Mutating a minibinder against a DUF4625 domain-containing protein

The target was a DUF4625 domain-containing protein from Flavobacteriaceae, and the starting design was a 92-residue minibinder. All structures and outcomes described here were computed, and none was measured in an experiment.

Target sequence: MKKTIFLSALVAIGMTFTNCSSDDDGNADTIAPTISIQSPDLNQTYSTDQGNFLGPEIAILTAQGVDNVKMETMTLTVLNSDGTVVFEETRSNNDPDNETILTISDGFETTNAGTYNVIFTATDGSGNTETSNPRTFTYED

Starting design: SKFKVKIKLKNKNLPLNNEDRYIAKVYVKIQYKDGTIETDTYTVDGKDYTTEEFIEKVVEDYIKEMEDNPEIVKIGLSILFRGQIFEIIIEP

Predicted starting complex, target first:
């Protein structure tokens, strides 16, 4: 189907709208989101090798962003001890039933022992952003 | 079945969006007879399953893979699904 198919019954149905700007909360005065880090626990330790053919322990990295109007995205960023980004994921808000809360949760794993930080960034529907403090965790041999 | 399957569950009570409840992340490690190791990480839609049904389906699929490919001698799985980690070993 490569061709535009026109059914040219364009009927303007007159609807009376009371113009209501009660959705101002959605756009004009949006406060930046807040972030609650759920995982990892502060200074959580993980194994680089669980043994038994499983490889590294999986670190579940989870945070919840809350906005007074609409959450748009959550991003997690993992940095190694040198400050290099070694893992990054983003979730967009596709839940029509819950516009104000967006959770990001993902698994990270590495064979490289050391100290890591995860940082979460929340963006609302108006472009306001909040960045969490780094949450530190470690992988040990 | 002629395969040994060990399943271990690690539980965390984490908040999830509805969409996150449907998607599993699978970390797989495969050992071949010649000593070769392959690893992969992928996501799978688990929307139509209970958690137990999903894990059983994944295990059954990998058992069939081993049946069809006798060069595979061991499979290790870590599955992150609905805030839980399932650790699974399949071997003859």
């Amino acid at each position: 189907m490569k061709k535009t198919i026109f059914l040219s019954a364009l009927v303007a149905i007159g609807m009376t709208f009371t113009n209501c700007s009660s959705d101002d909360d959605g756009n004009a005065d949006t406060i930046a989101p807040t972030i609650s880090i759920q995982s990892p626990d502060l200074n959580q330790t993980y194994s680089t090798d669980q043994g038994n053919f499983l490889g590294p322990e999986i670190a579940i990295l989870t945070a919840q962003g809350v906005d007074n109007v609409k959450m748009e995205t959550m991003t997690l960023t993992v940095l190694n001890s040198d400050g290099t980004v070694v893992f990054e994921e983003t979730r967009s808000n596709n839940d029509p039933d819950n516009e104000t809360i967006l959770t990001i949760s993902d698994g990270f794993e590495t064979t490289n022992a050391g100290t890591y930080n995860v940082i979460f960034t929340a963006t609302d529907g108006s472009g306001n952003t909040e960045t969490s403090n780094p949450r530190t965790f470690t992988y040990e041999d | 079945s002629k395969f040994k399957v060990k399943i271990k569950l690690k539980n965390k009570n984490l908040p999830l969006n509805n969409e996150d409840r449907y998607i599993a992340k699978v970390y797989v490690k495969i050992q071949y007879k010649d000593g070769t190791i392959e690893t992969d990480t992928y996501t799978v839609d688990g929307k139509d399953y209970t958690t137990e049904e999903f894990i059983e389906k994944v295990v059954e699929d990998y058992i069939k893979e081993m049946e069809d490919n006798p060069e595979i001698v061991k499979i290790g799985l870590s599955i992150l699904f609905r805030g839980q980690i399932f650790e699974i070993i399949i071997e003859p």

The binder lay with its strands against a site made of target strands and loops. Binder K29, Q31, I37, K74 and I89 gathered around target F53, while S78, L80 and I85 covered target I58 and I60. Binder Y27 rested on target I58 and E109. Salt bridges joined binder K10, D20 and K25 to target E57, R91 and D106, respectively, and the binder loop from K12 to E19 reached toward target Q38, S39, T103 and N94.

Each mutant was made from the best design so far, called the reference, and compared with it. Mutations always refer to the binder.

1. The K25A, I37F mutant was expected to be a much weaker binder. Binder K25 had formed a salt bridge with target D106 and a hydrogen bond to the backbone of G107, neither of which alanine kept. Binder I37 had rested on target F53, but phenylalanine found no lasting contact, and the binder adopted a different pose. Either loss could have been responsible, and the starting design remained the reference.

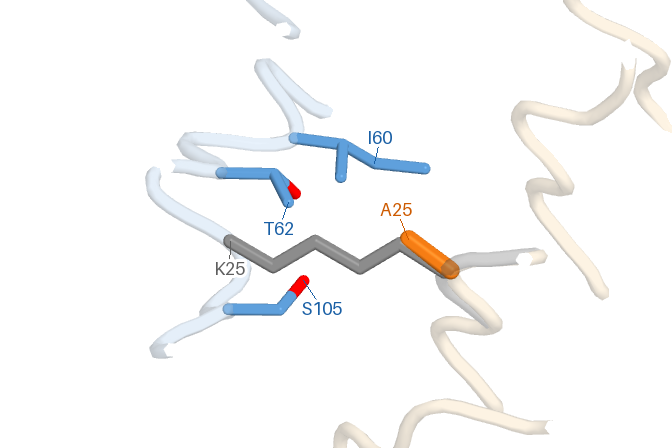
K25A near target I60, T62 and S105, with the old binder laid onto the new pose, the old side chain in gray, the new in orange and target residues in blue. In every panel, a dashed line is a polar contact in that particular model; the description keeps to bonds found in a majority of the models.

2. D20A came out ahead in the prediction and became the reference. The binder's aspartate had paired with target R91, whereas alanine lay against target T103. Elsewhere, binder K29 gained a hydrogen bond to the backbone of target F53 and binder E87 gained one to target Q50, while binder P15 and I37 lost their contacts. An exposed salt bridge often yields little once the cost of shedding water is paid, and giving this one up may have let the rest of the interface settle better.

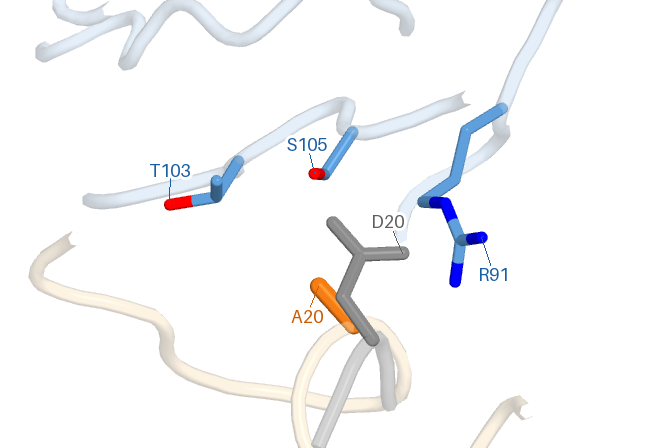
D20A with target R91, T103 and S105, the old binder laid onto the new pose.

3. K74L with L77E underperformed badly in silico and was discarded. On binder strand 4, leucine at 74 still met target F53, and position 77 only grazed target L54 before and after. The pose shifted, however, and the binder lost both the A20 contact with target T103 and the K29 hydrogen bond. Leucine has little to do with the target at 77, so it may instead have supported the binder's own fold, which a charged glutamate could upset. The two mutations were not tested separately.

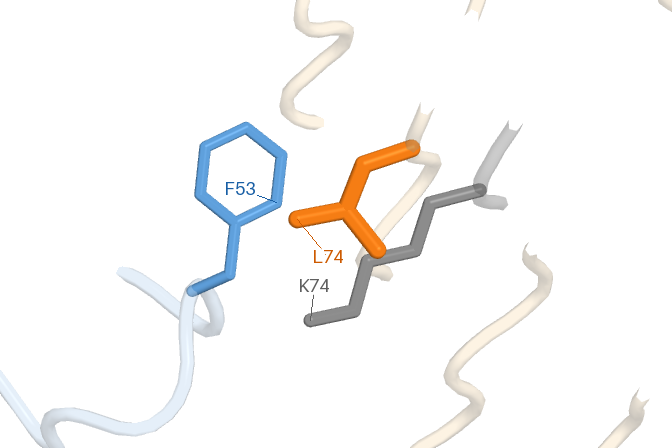
K74L beside target F53.

4. I85V was a poorer predicted binder and was not kept. Valine on binder strand 5 touched the same target residues as isoleucine, I58 and I60, but the pose moved. Being one carbon smaller, it may have filled this hydrophobic patch less snugly in this reference.

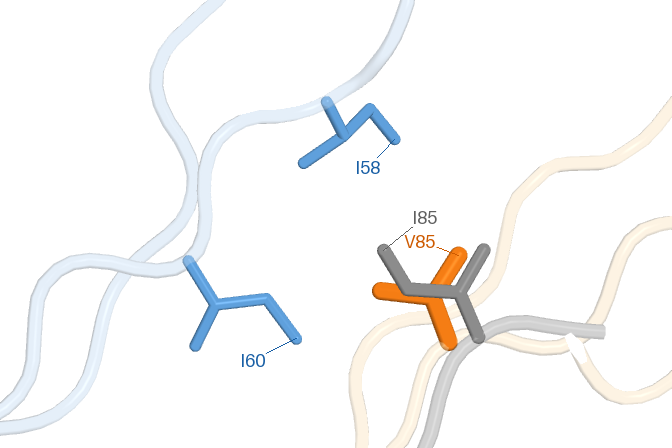
I85V with target I58 and I60.

5. Together, K12H and Y27Q were expected to reduce affinity, so the reference stood. Binder histidine 12 lay against target I60, as the lysine had in the reference. The greater change was on binder strand 2, where Y27 had covered target I58 and E109 and hydrogen-bonded to the backbone of G107. Glutamine only brushed that surface, the pose shifted, and binder K10 and K29 lost hydrogen bonds. Removal of the ring was the likelier cause, although K12H could not be excluded.

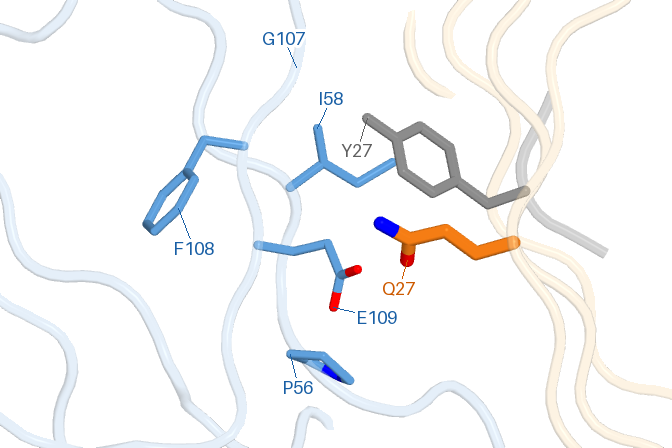
Y27Q with target P56, I58, G107, F108 and E109.

6. N17Y left predicted affinity about unchanged and was not carried forward. The binder's loop asparagine had hydrogen-bonded to target T103. Tyrosine kept a link to T103 through its own backbone and laid its ring against target Q64 and I101, while binder R21 gained a salt bridge to target D95. The loop appeared to have exchanged one workable arrangement for another.

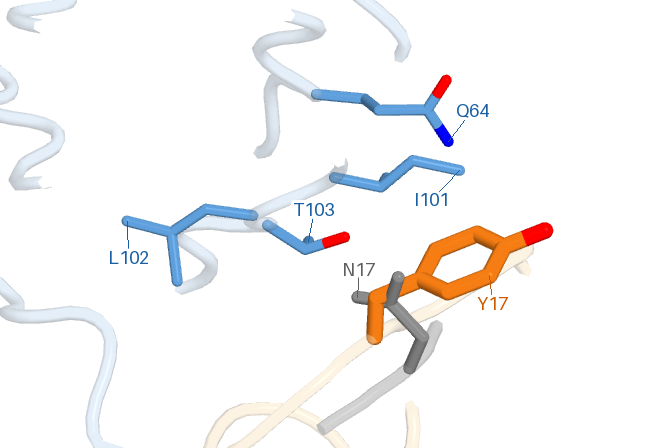
N17Y with target Q64, I101, L102 and T103.

7. I85T came out far behind in the prediction and was dropped. Threonine made only glancing contact with target I58 and I60, and the pose shifted. It is close to valine in size and shape, but carries a hydroxyl in place of a methyl group. Its larger setback therefore suggested that polarity suited these two isoleucines even less than a small loss of bulk.

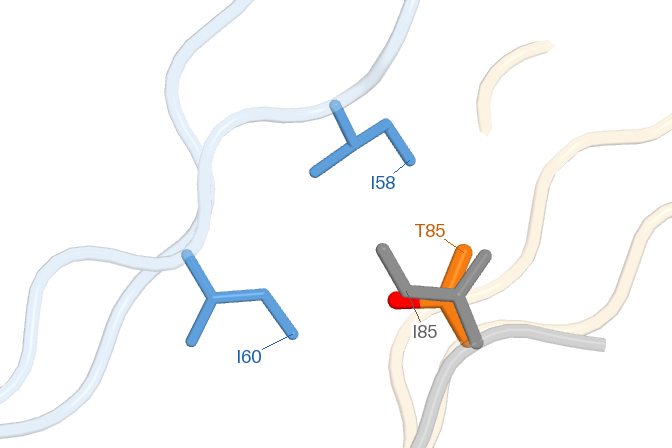
I85T with target I58 and I60.

8. With E19Y, the design was neither a better nor a poorer predicted binder, and the reference was retained. The binder's glutamate had scarcely reached target R91, and tyrosine made no persistent contact. This loop position seemed to contribute little with either side chain.

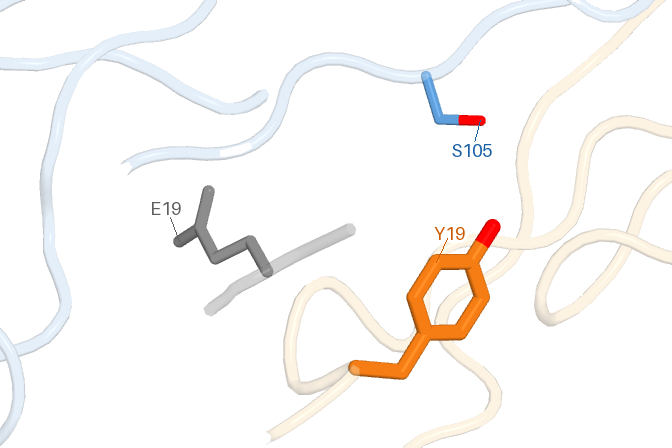
E19Y with target S105, the old binder laid onto the new pose.

9. Q31V was expected to be a far weaker binder and was rejected. Valine on binder strand 2 still touched target F53, as glutamine had. Yet the pose shifted, and binder K10, K25 and K29 lost their hydrogen bonds to target Q50, G107 and F53, respectively. The local contact did not explain so large an effect. Possibly the short, branched side chain seated the F53 ring differently and displaced the binder.

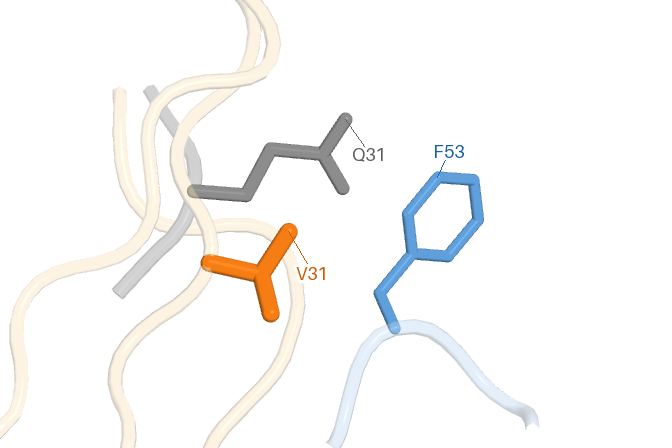
Q31V beside target F53.

10. D48T performed about as well as the reference in silico and was not adopted. Neither side chain at this binder loop position stayed in touch with the target. The pose shifted and binder L16 reached target S105, without an evident benefit.

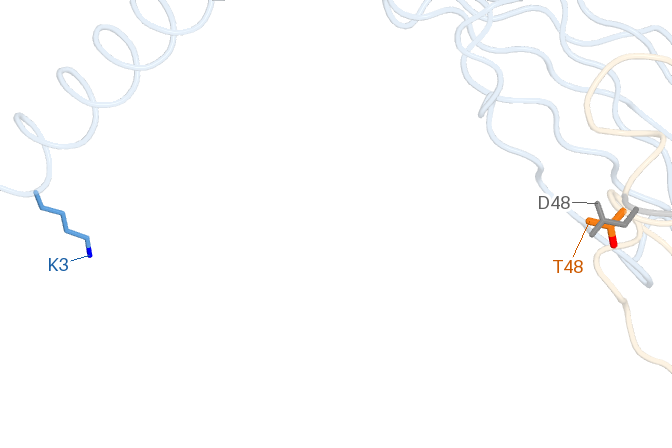
D48T with target K3.

11. The Y27W, S78K mutant was expected to be a stronger binder and became the new reference. Binder tryptophan 27 gave up the tyrosine's hydrogen bond but spread over target I58, G107 and E109. On binder strand 4, S78 had hardly reached target L54 and I58. Lysine lay along both, hydrogen-bonded to the backbone of L54 and P56, and formed a salt bridge with E109. Its hydrocarbon stem and charged tip appeared well matched to that mix of nonpolar side chains, backbone oxygens and an acid. Because the mutations arrived together, the gain belonged to the pair.

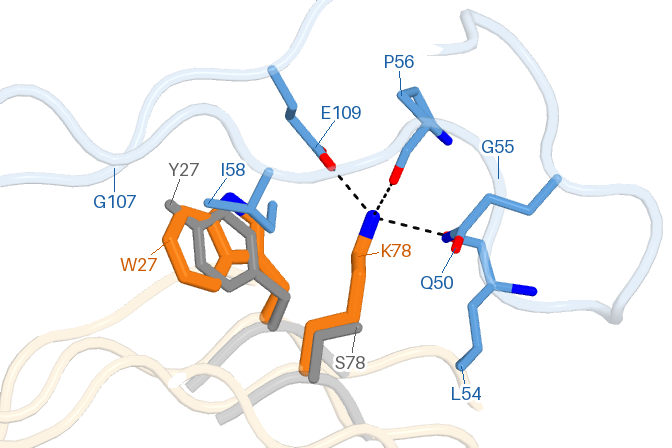
Y27W and S78K with target Q50, L54, G55, P56, I58, G107 and E109.

12. N17F with R21V came out level in the prediction, leaving the reference in place. Binder phenylalanine 17 lost the asparagine's hydrogen bond to target T103 and only skimmed Q38, Q64 and T103. Binder R21 had made no stable contact, and valine merely grazed target T103. The loop again seemed tolerant of substitution.

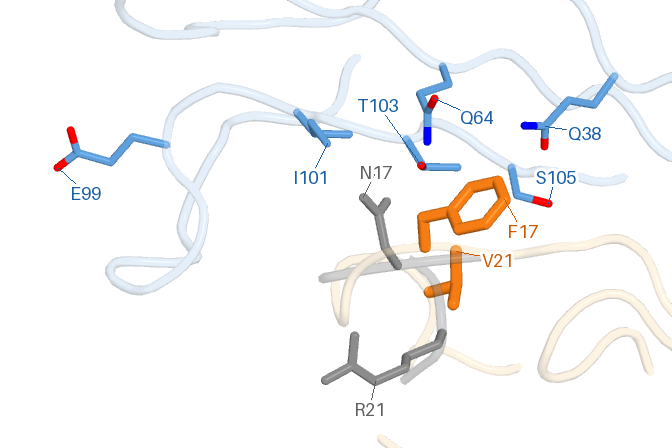
N17F and R21V with target Q38, Q64, E99, I101, T103 and S105.

13. I85V, now made in the reference carrying W27 and K78, had no clear effect on predicted affinity and was not kept. Binder valine 85 again met target I58 and I60, this time without a shift in pose. The same mutation had been unfavorable in mutant 4. The added contacts around target I58 may have steadied the binder enough to tolerate the smaller side chain.

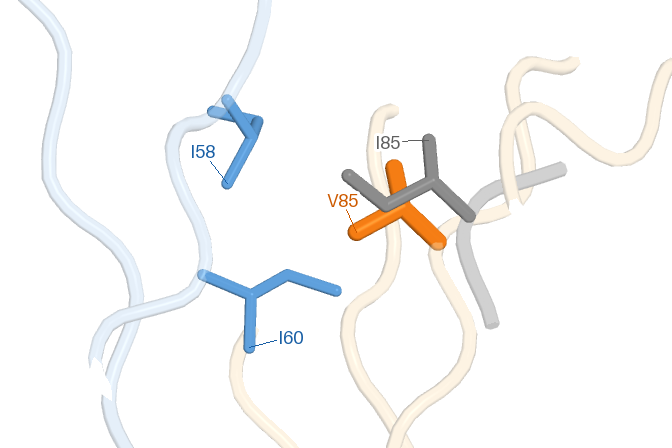
I85V with target I58 and I60.

14. N17F alone roughly matched the reference in silico and did not replace it. Like tyrosine earlier, the binder's phenylalanine rested on target Q64 and I101 while its backbone hydrogen-bonded to T103. Binder N18 and R21 gained polar contacts, and binder L14 left target I60. These exchanges apparently balanced out.

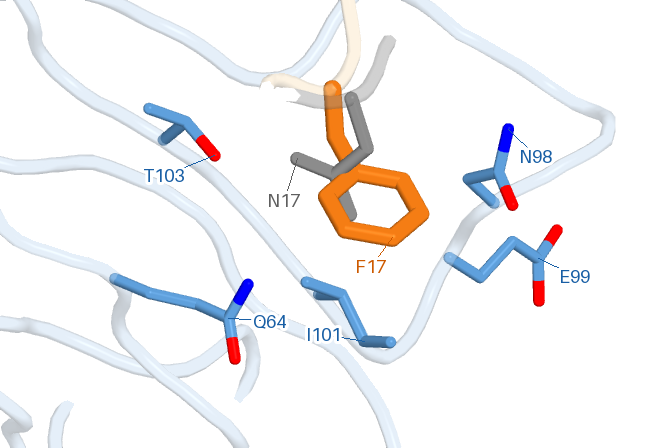
N17F with target Q64, N98, E99, I101 and T103.

15. N17Q with W27L was a poorer predicted binder and was set aside. Binder glutamine 17 traded the hydrogen bond to target T103 for contact with I101. Binder leucine 27 kept only target E109 from the surface that tryptophan had covered, losing I58 and G107. Since position 17 had accepted other substitutions, the missing ring was the more plausible cause, though neither mutation was tested alone.

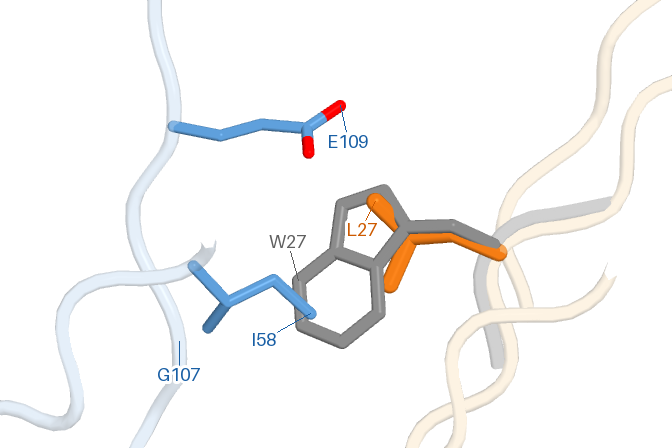
W27L with target I58, G107 and E109.

16. K25E and Q31E together came out behind in the prediction, and the reference was unchanged. Binder glutamate 25 kept the hydrogen bond to the backbone of target G107, but put a negative charge beside D106 where there had been a salt bridge. Binder glutamate 31 still lay against target F53, and the loop contacts of binder N17 and N18 rearranged. Repulsion from target D106 was a reasonable explanation, although a second new acid facing this acidic target may also have contributed.

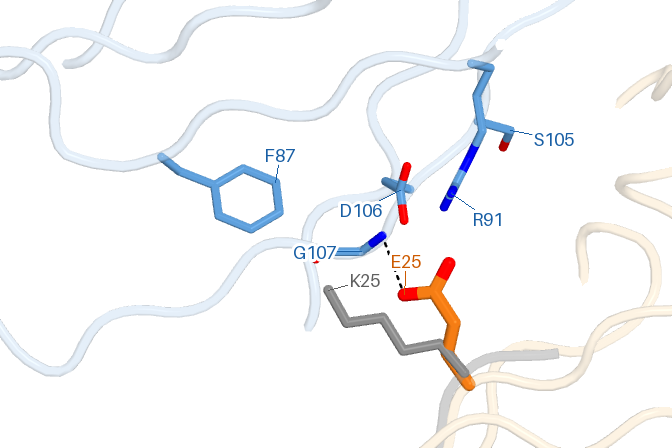
K25E with target F87, R91, S105, D106 and G107.

The best design overall was mutant 11, which carried D20A, Y27W and S78K. It was expected to be a much stronger binder than the starting design, and its interface was predicted with confidence.

Final design: SKFKVKIKLKNKNLPLNNEARYIAKVWVKIQYKDGTIETDTYTVDGKDYTTEEFIEKVVEDYIKEMEDNPEIVKIGLKILFRGQIFEIIIEP

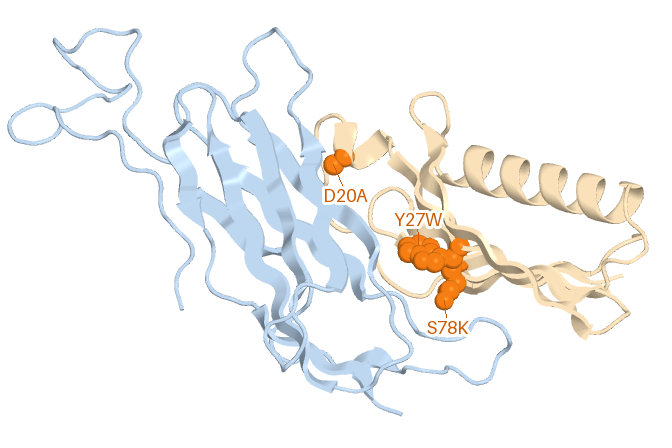
The final complex, with the target in pale blue, the binder in pale orange and the side chains that differ from the start as orange spheres.

The predictions favored a binder that covered the target's hydrophobic F53, L54, I58 and I60 and met the surrounding acids with lysines. Binder position 85 called for a nonpolar side chain, with isoleucine the safest and threonine strongly disfavored. A large aromatic at 27 and a lysine at 78 were favored as a pair over target I58 and E109. The best design also kept binder K25 opposite target D106, K10 opposite E57, and K29, Q31, K74 and I89 around F53. Alanine was preferred to aspartate at binder position 20, while 17, 19, 21 and 48 tolerated changes without gaining from them.

The predictions argued against valine at binder position 31. On the less certain evidence of double mutants, they also argued against losing the ring at 27, replacing the lysine at 25, or combining leucine at 74 with an acid at 77.